Interviewer: The target is carbon monoxide dehydrogenase subunit G from a Gammaproteobacteria bacterium: MEQSGEYTVSASRERVWEALNDPEVLERCVEGCRSMTVTGEGEFEAVVAAKVGPVKATFTAAIELQDVVAPESYRLQVGVKGGAAGFAKGSAAVQLAECSRDETRLTYHIEGSIGGKLAQIGSRLVQAAARKMAASFFERFAVDIGRSQGV

The starting nanobody, numbered sequentially, is: QVQLQESGGGLVQAGGSLTLSCAVSGLTLSRAVVGWFRQAPGKEREFVAAINVRAFLTYYTDSVKGRFTISRDNAKNTVFLQMNSLKPEDTAVYYCAAGRKVYSDYVYRAEEWDYWGQGTQVTVSS

Structure prediction before any mutation:
Amino acid sequence: MEQSGEYTVSASRERVWEALNDPEVLERCVEGCRSMTVTGEGEFEAVVAAKVGPVKATFTAAIELQDVVAPESYRLQVGVKGGAAGFAKGSAAVQLAECSRDETRLTYHIEGSIGGKLAQIGSRLVQAAARKMAASFFERFAVDIGRSQGV
Amino acid sequence: QVQLQESGGGLVQAGGSLTLSCAVSGLTLSRAVVGWFRQAPGKEREFVAAINVRAFLTYYTDSVKGRFTISRDNAKNTVFLQMNSLKPEDTAVYYCAAGRKVYSDYVYRAEEWDYWGQGTQVTVSS
Repeated sequence: MEQSGEYTVSASRERVWEALNDPEVLERCVEGCRSMTVTGEGEFEAVVAAKVGPVKATFTAAIELQDVVAPESYRLQVGVKGGAAGFAKGSAAVQLAECSRDETRLTYHIEGSIGGKLAQIGSRLVQAAARKMAASFFERFAVDIGRSQGV
Repeated sequence: QVQLQESGGGLVQAGGSLTLSCAVSGLTLSRAVVGWFRQAPGKEREFVAAINVRAFLTYYTDSVKGRFTISRDNAKNTVFLQMNSLKPEDTAVYYCAAGRKVYSDYVYRAEEWDYWGQGTQVTVSS
């Protein structure tokens, strides 16, 4: 499955980059996130409670950053395990471009595959959940970074 | 309990080099921004350099760019400031500082930093 999107964020590119790499910001912006832990340089582990169609489970995601060009771009490699609920793996490419001093264009492209009971649910429901999660994340992110600038 | 311990200060002639170290305990480098401020006699404490390990970024005040390099050793949980081409104007007490939510917009503001070391004297003679 594949998904792409574009968002304009009212902050400088460096500020957006700093926030995208802050585990406390990520924990607040990922819906259902119970923890976001740094496990090494460019490595994270997230624990997320999520519902995909009829499946409700706690998922563990291992995340590794690759091809980092700060503050412009990186790739994420993600492995997700939900125990009996199934598993997923994927990658995300993230790019930041300056629109102005206080405005950044964020683009992303996500690719992934699923297995186990998640695959049995059907690709339409899994893609819908993924789109909802991505939209929720960036909505929360735009609010979070806007609030931080006002301080 | 977070503690910062500076070392490596001393007396050096203009044009010389020194390396400052900041050993950090109670906080891993990957969870913090760690940096250096300095205070010359009669002046306010001013920002010198910082490293944000999780964001893969370093920050420098303009007067030290190209002369100073900040780096880290994650295994030793230690940050270093390599100071080259030193000038008498670099004479100051150098303080290590750490903060969890210090961003580039506020890195130069001493009040935004949560933890401070005791300081180490750097004296550059002409």

Designer: All structures and binding outcomes here are predicted, not measured.

Interviewer: The first round pairs Arg54Leu in the binder's CDR2 with Ser104Gly in CDR3. Arg54 touches the target's Asn21 and salt-bridges Asp22, while Ser104 hydrogen-bonds to Glu14 and Glu18. Does affinity improve?

Designer: No, predicted affinity drops sharply, with no reliable complex. Losing both polar side chains may cost too much against this acidic surface.

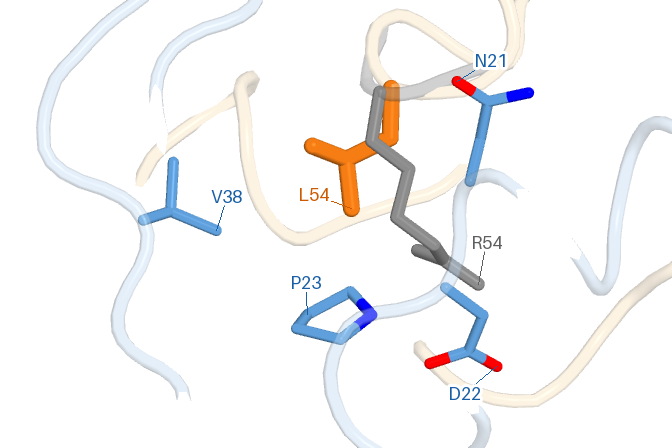
Arg54Leu near Asn21, Asp22, Pro23 and Val38, with the old side chain gray, the new orange and target residues blue. The close-ups each come from a single predicted structure, whose polar contacts are dashed; the discussion ignores those that don't recur across predictions.

Interviewer: Ser104Gly now comes with Arg100Ala, removing a CDR3 salt bridge to the target's Glu24. Is binding poorer?

Designer: Yes, far poorer in prediction, with no dependable placement. Again, two links to acidic residues go together, so neither takes the blame alone.

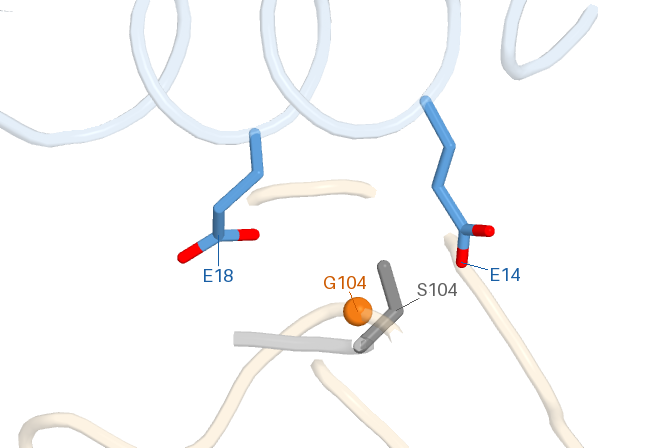
Ser104Gly near the target's Glu14 and Glu18.

Interviewer: Next are Arg54His and Ala55Val, where alanine's backbone hydrogen-bonds to the target's Trp17. Is this worse than the parent sequence?

Designer: Yes, much worse, with no convincing modelled fit. Branched valine might crowd that backbone bond.

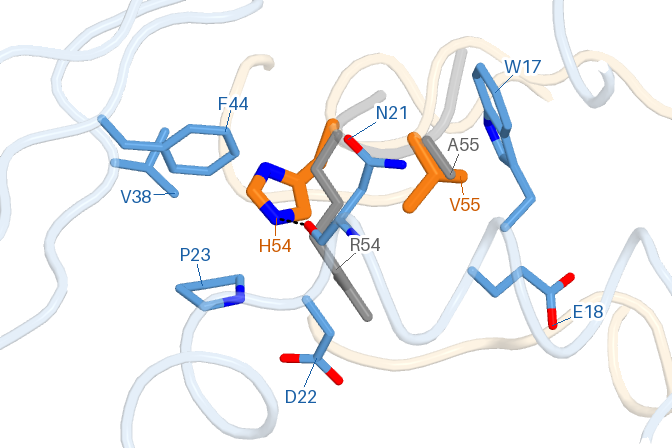
Arg54His and Ala55Val near the target's Trp17, Asn21 and Asp22.

Interviewer: Any penalty from Leu57Val with Asp105Glu? Leu57 in CDR2 rests against the target's Glu14, Trp17, Glu18 and Ala70; Asp105 in CDR3 grazes Arg15.

Designer: Yes, a large predicted penalty, and the docking is uncertain. Valine may be too short to fill leucine's place.

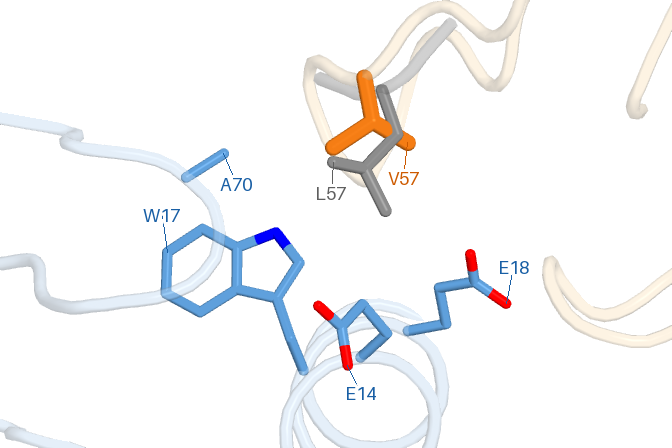
Leu57Val near the target's Glu14, Trp17, Glu18 and Ala70.

Interviewer: Arg54Leu returns with Gly99Ala, at a CDR3 position lacking stable target contact. Does it bind less or more avidly?

Designer: More avidly, as predicted here, so this becomes the parent sequence. Leu54 meets the target's nonpolar Pro23 and Val38, and the binder's Lys101 takes over the Asp22 salt bridge. That exchange could explain the gain, though Ala99 may also steady its loop.

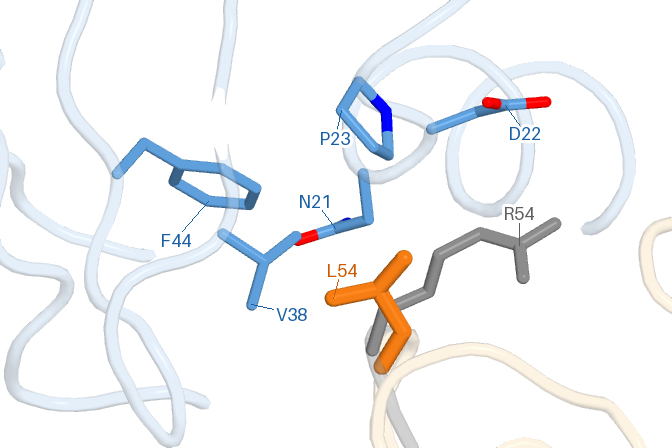
Arg54Leu near the target's Asp22, Pro23 and Val38.

Interviewer: In CDR2, Phe56 touches the target's Gly42 and Val68, and Leu57 touches Trp17, Glu18 and Ala70. Is Phe56Tyr with Leu57Asp an improvement or a liability?

Designer: A severe predicted liability, leaving no credible pose. Aspartate would replace nonpolar packing with negative charge beside the target's Glu18.

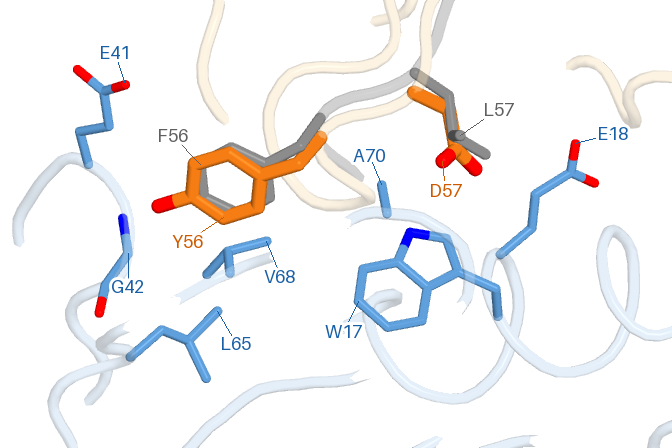
Phe56Tyr and Leu57Asp near the target's Trp17, Glu18 and Val68.

Interviewer: Does Leu54Tyr with Thr58Ser raise affinity? Leu54 sits against the target's Pro23 and Val38; Thr58 has no lasting contact.

Designer: No, computed affinity falls. Tyr54 lies along the target's Asn21, Asp22 and Pro23 but leaves Val38, perhaps because the ring is too bulky. Ser58 adds no contact.

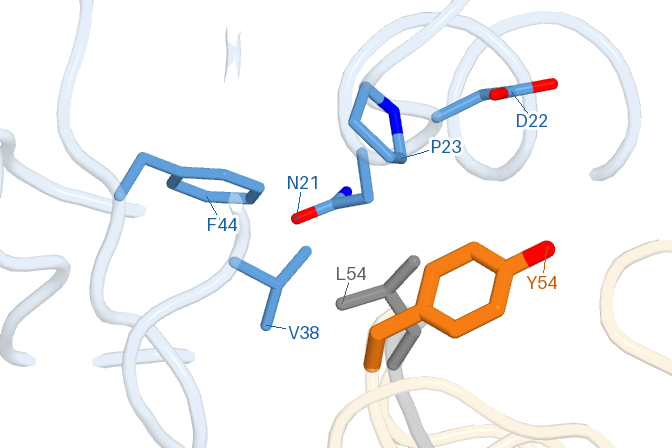
Leu54Tyr near the target's Asn21, Asp22, Pro23 and Val38.

Interviewer: Leu54Tyr now accompanies Tyr59Trp, at a CDR2 residue that hydrogen-bonds to the target's Glu18. Does binding weaken?

Designer: Yes, predicted binding is far weaker. Tyr54 sits as before, while Trp59 only brushes the target's Glu18, suggesting the hydroxyl matters. The binder's Asn74 and Tyr103 also lose hydrogen bonds to the target's Glu41 and Asp22, respectively.

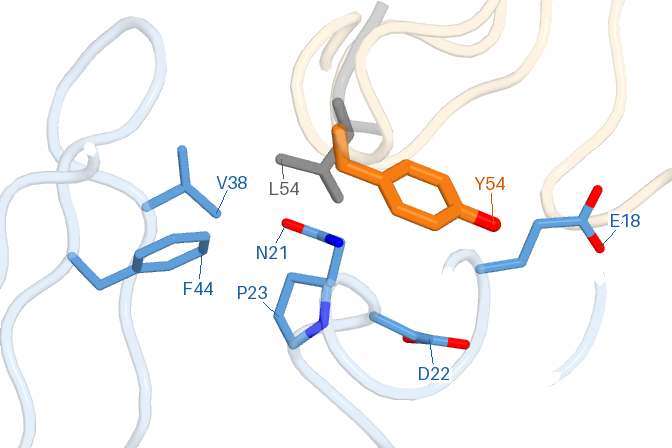
Leu54Tyr near the target's Glu18, Asn21, Asp22 and Pro23.

Interviewer: Is Arg100Ile with Ser104Thr worse? Arg100 now just skims the target's Glu24, while Ser104 still bonds to Glu14 and Glu18.

Designer: Yes, far worse in the model, with no trustworthy complex. Threonine keeps a hydroxyl, but its methyl may crowd the target's helix, or the branched residues may distort CDR3.

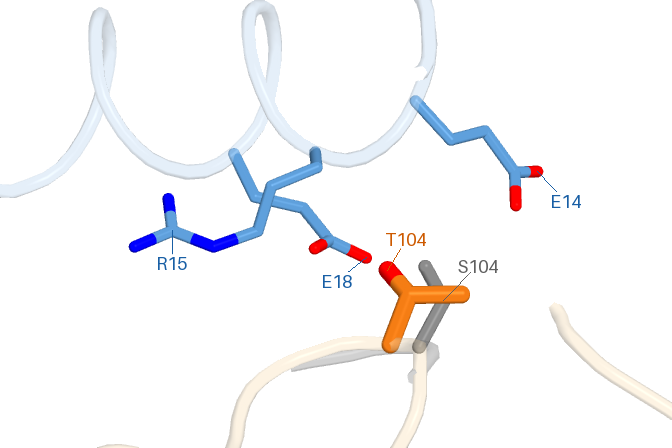
Ser104Thr, overlaid on the earlier design's pose, near the target's Glu14, Arg15 and Glu18.

Interviewer: Any penalty from Leu54Phe, at the target's Pro23 and Val38, with Asp105Glu, at the edge of its Arg15?

Designer: Yes, a predicted penalty. Both new residues keep the same partners, so the contacts don't explain it.

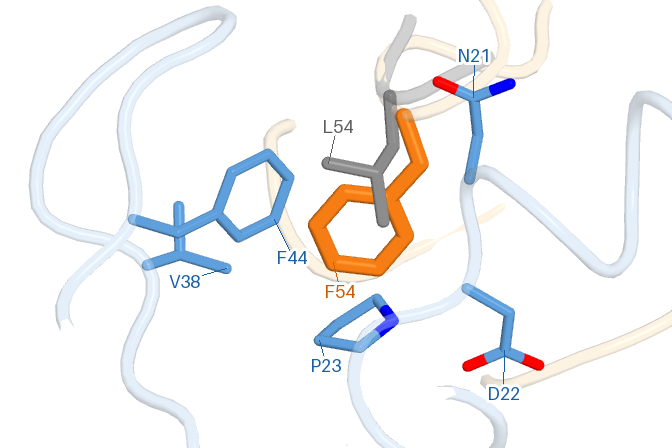
Leu54Phe near the target's Pro23 and Val38.

Interviewer: Leu54Asp and Arg100Thr change that same nonpolar contact and the light touch on the target's Glu24. Less or more avid?

Designer: Much less avid in prediction, with no settled pose. The pair makes the binder more negative near the target's Asp22 and Glu24, probably causing repulsion.

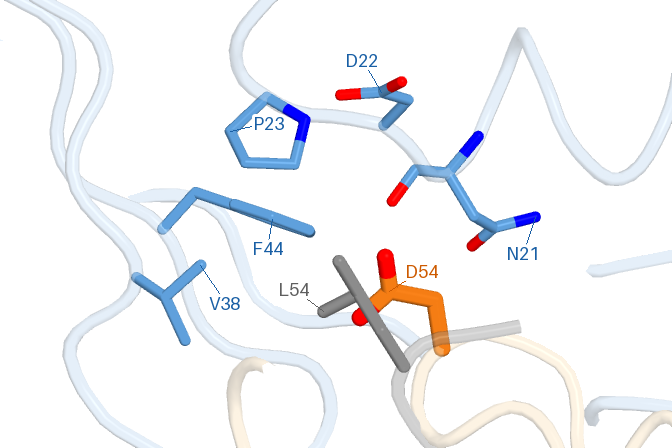
Leu54Asp, overlaid on the earlier design's pose, near the target's Asp22, Pro23 and Val38.

Interviewer: Phe56Tyr returns with Tyr103Phe. Tyr103 in CDR3 leans on the target's Arg15 and Glu18 and hydrogen-bonds to Asp22. Improvement or liability?

Designer: A predicted liability. Phe103 keeps the packing but lacks the hydroxyl to bond with the target's Asp22. Tyr56 retains the target's Val68 but loses Gly42. Either loss could matter.

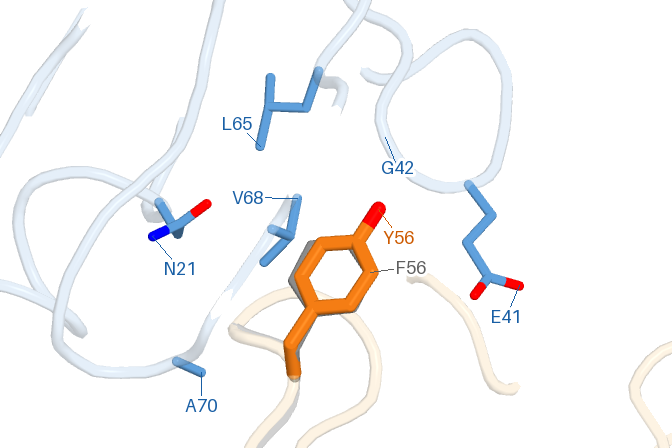
Phe56Tyr near the target's Gly42 and Val68.

Interviewer: Does affinity improve with Leu54Ile plus Asn52Thr, at a CDR2 position making no regular target contact?

Designer: No, modelled affinity drops steeply. Ile54 keeps the target's Pro23 and trades Val38 for Phe44; Thr52 gains no partner. Branching near the backbone might reshape CDR2.

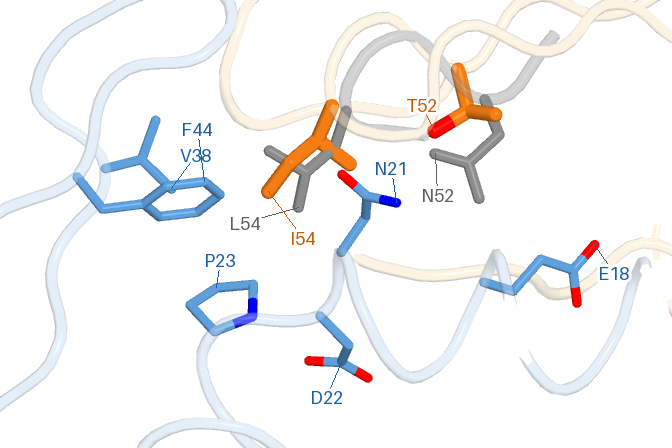
Leu54Ile and Asn52Thr near the target's Pro23, Val38 and Phe44.

Interviewer: Next, Leu54Gln joins Ser30Tyr in CDR1, where serine scarcely reaches the target's Val38. Is binding poorer?

Designer: No, predicted binding is stronger, giving a new parent sequence. Tyr30 spreads across the target's Val38, Thr39, Gly40 and Glu41, while Gln54 touches Val38 and Phe44. The broader coverage plausibly helps, though the edits' contributions can't be separated.

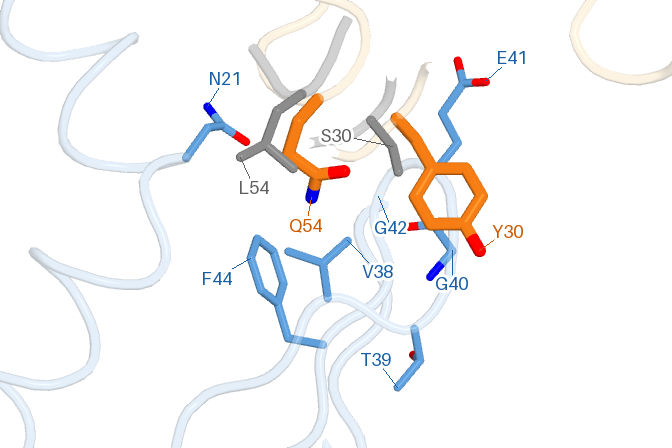
Leu54Gln and Ser30Tyr near the target's Val38, Thr39, Gly40, Glu41 and Phe44.

Interviewer: Is Gln54Glu with Ala55Ser worse? These positions meet the target's Val38 and Phe44, and its Trp17, respectively.

Designer: Yes, far worse as computed. Glu54 shifts to the target's Pro23, near Asp22, where like charges probably repel. Ser55 keeps its backbone bond and touches the target's Glu18, but the binder's Arg31 loses its hydrogen bond to the target's Val38 backbone.

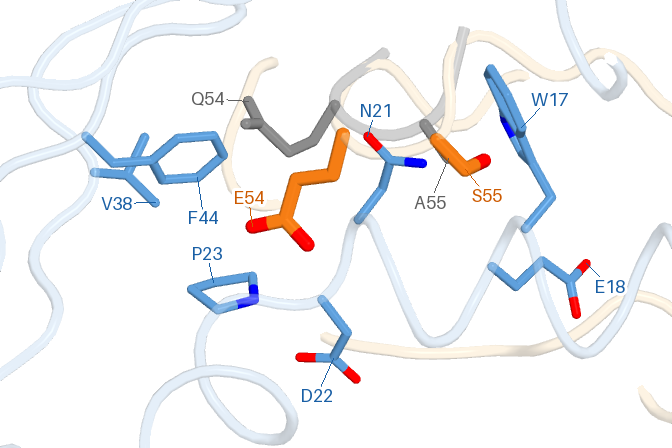
Gln54Glu and Ala55Ser near the target's Trp17, Glu18, Asp22 and Pro23.

Interviewer: Any penalty from Gln54Leu with Ser104Gly, changing the contacts with the target's Val38 and Phe44, and its Glu14 and Glu18?

Designer: Yes, a heavy predicted penalty. Leu54 returns to the target's Pro23 and Val38, Gly104 keeps only its backbone bond to Glu18, and Tyr30 slips off Thr39. These losses may add up.

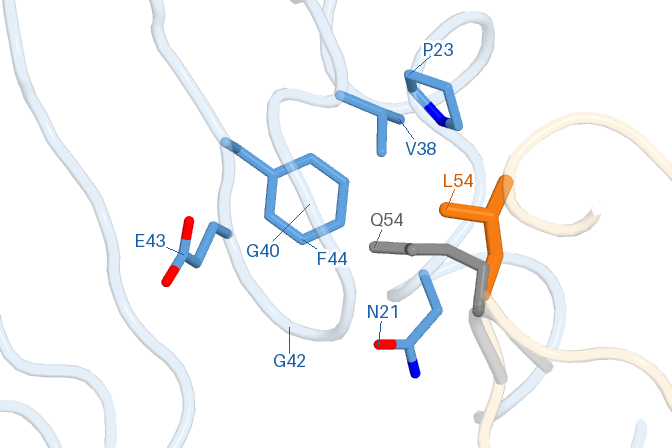
Gln54Leu near the target's Pro23, Val38 and Phe44.

Interviewer: Ser104Gly, at those same glutamates, now comes with Tyr108Thr, at a CDR3 position with no persistent target contact. Less or more avid?

Designer: More avid in prediction, and both edits are kept. Gly104 retains only the backbone bond to the target's Glu18, and Thr108 gains no contact. The binder's Lys101 and Asp105 even approach like charges, the target's Arg28 and Glu14, so contacts don't explain the gain. Serine's hydroxyl appears dispensable in this setting.

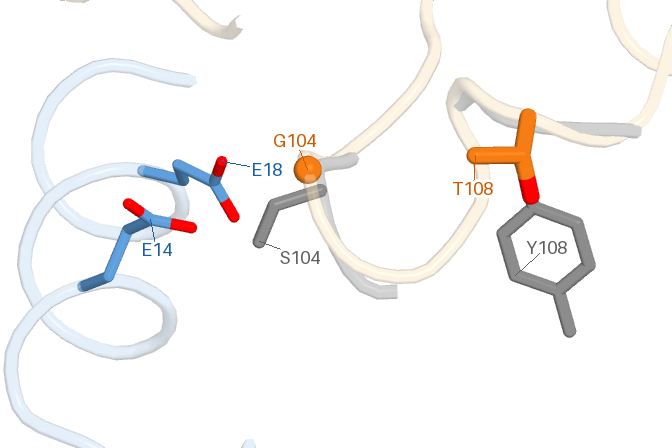
Ser104Gly and Tyr108Thr near the target's Glu14 and Glu18.

Interviewer: Which design comes out best?

Designer: This one, predicted to bind far better than the start. It carries Ser30Tyr, Arg54Gln, Gly99Ala, Ser104Gly and Tyr108Thr: QVQLQESGGGLVQAGGSLTLSCAVSGLTLYRAVVGWFRQAPGKEREFVAAINVQAFLTYYTDSVKGRFTISRDNAKNTVFLQMNSLKPEDTAVYYCAAARKVYGDYVTRAEEWDYWGQGTQVTVSS

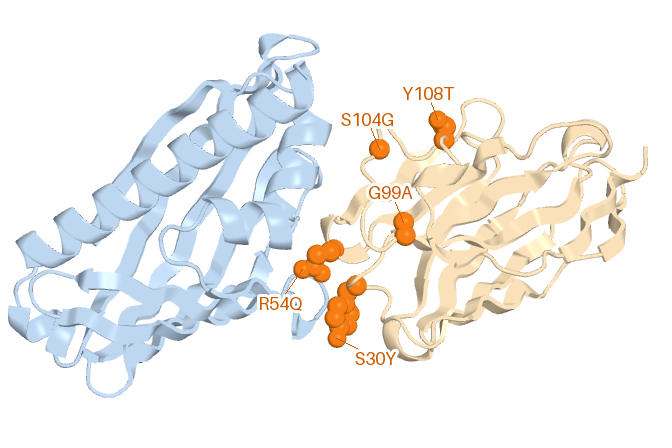
The final complex, target pale blue and binder pale orange, with changed side chains as orange spheres.

Interviewer: What does this target want from a binder?

Designer: The predictions favor polar partners for its acidic residues: Tyr59 and the backbone at 104 for the target's Glu18, Tyr103 for Asp22, Lys101 for Asp22 and Glu24, and framework Arg72 and Asn74 for Glu41.

They also favor close packing: Tyr30 along the target's Val38 to Glu41, Phe56 at Gly42 and Val68, and Leu57 at Trp17, beside a small Ala55. At binder position 54, neutral glutamine suits the final design, touching the target's Val38 and Phe44 and hydrogen-bonding to the Gly42 backbone.

They disfavor acids at binder positions 54 and 57, rings or isoleucine at 54, and losing the hydroxyls of Tyr59 and Tyr103. Because every edit comes paired, each preference is an inference and may depend on the rest of the sequence.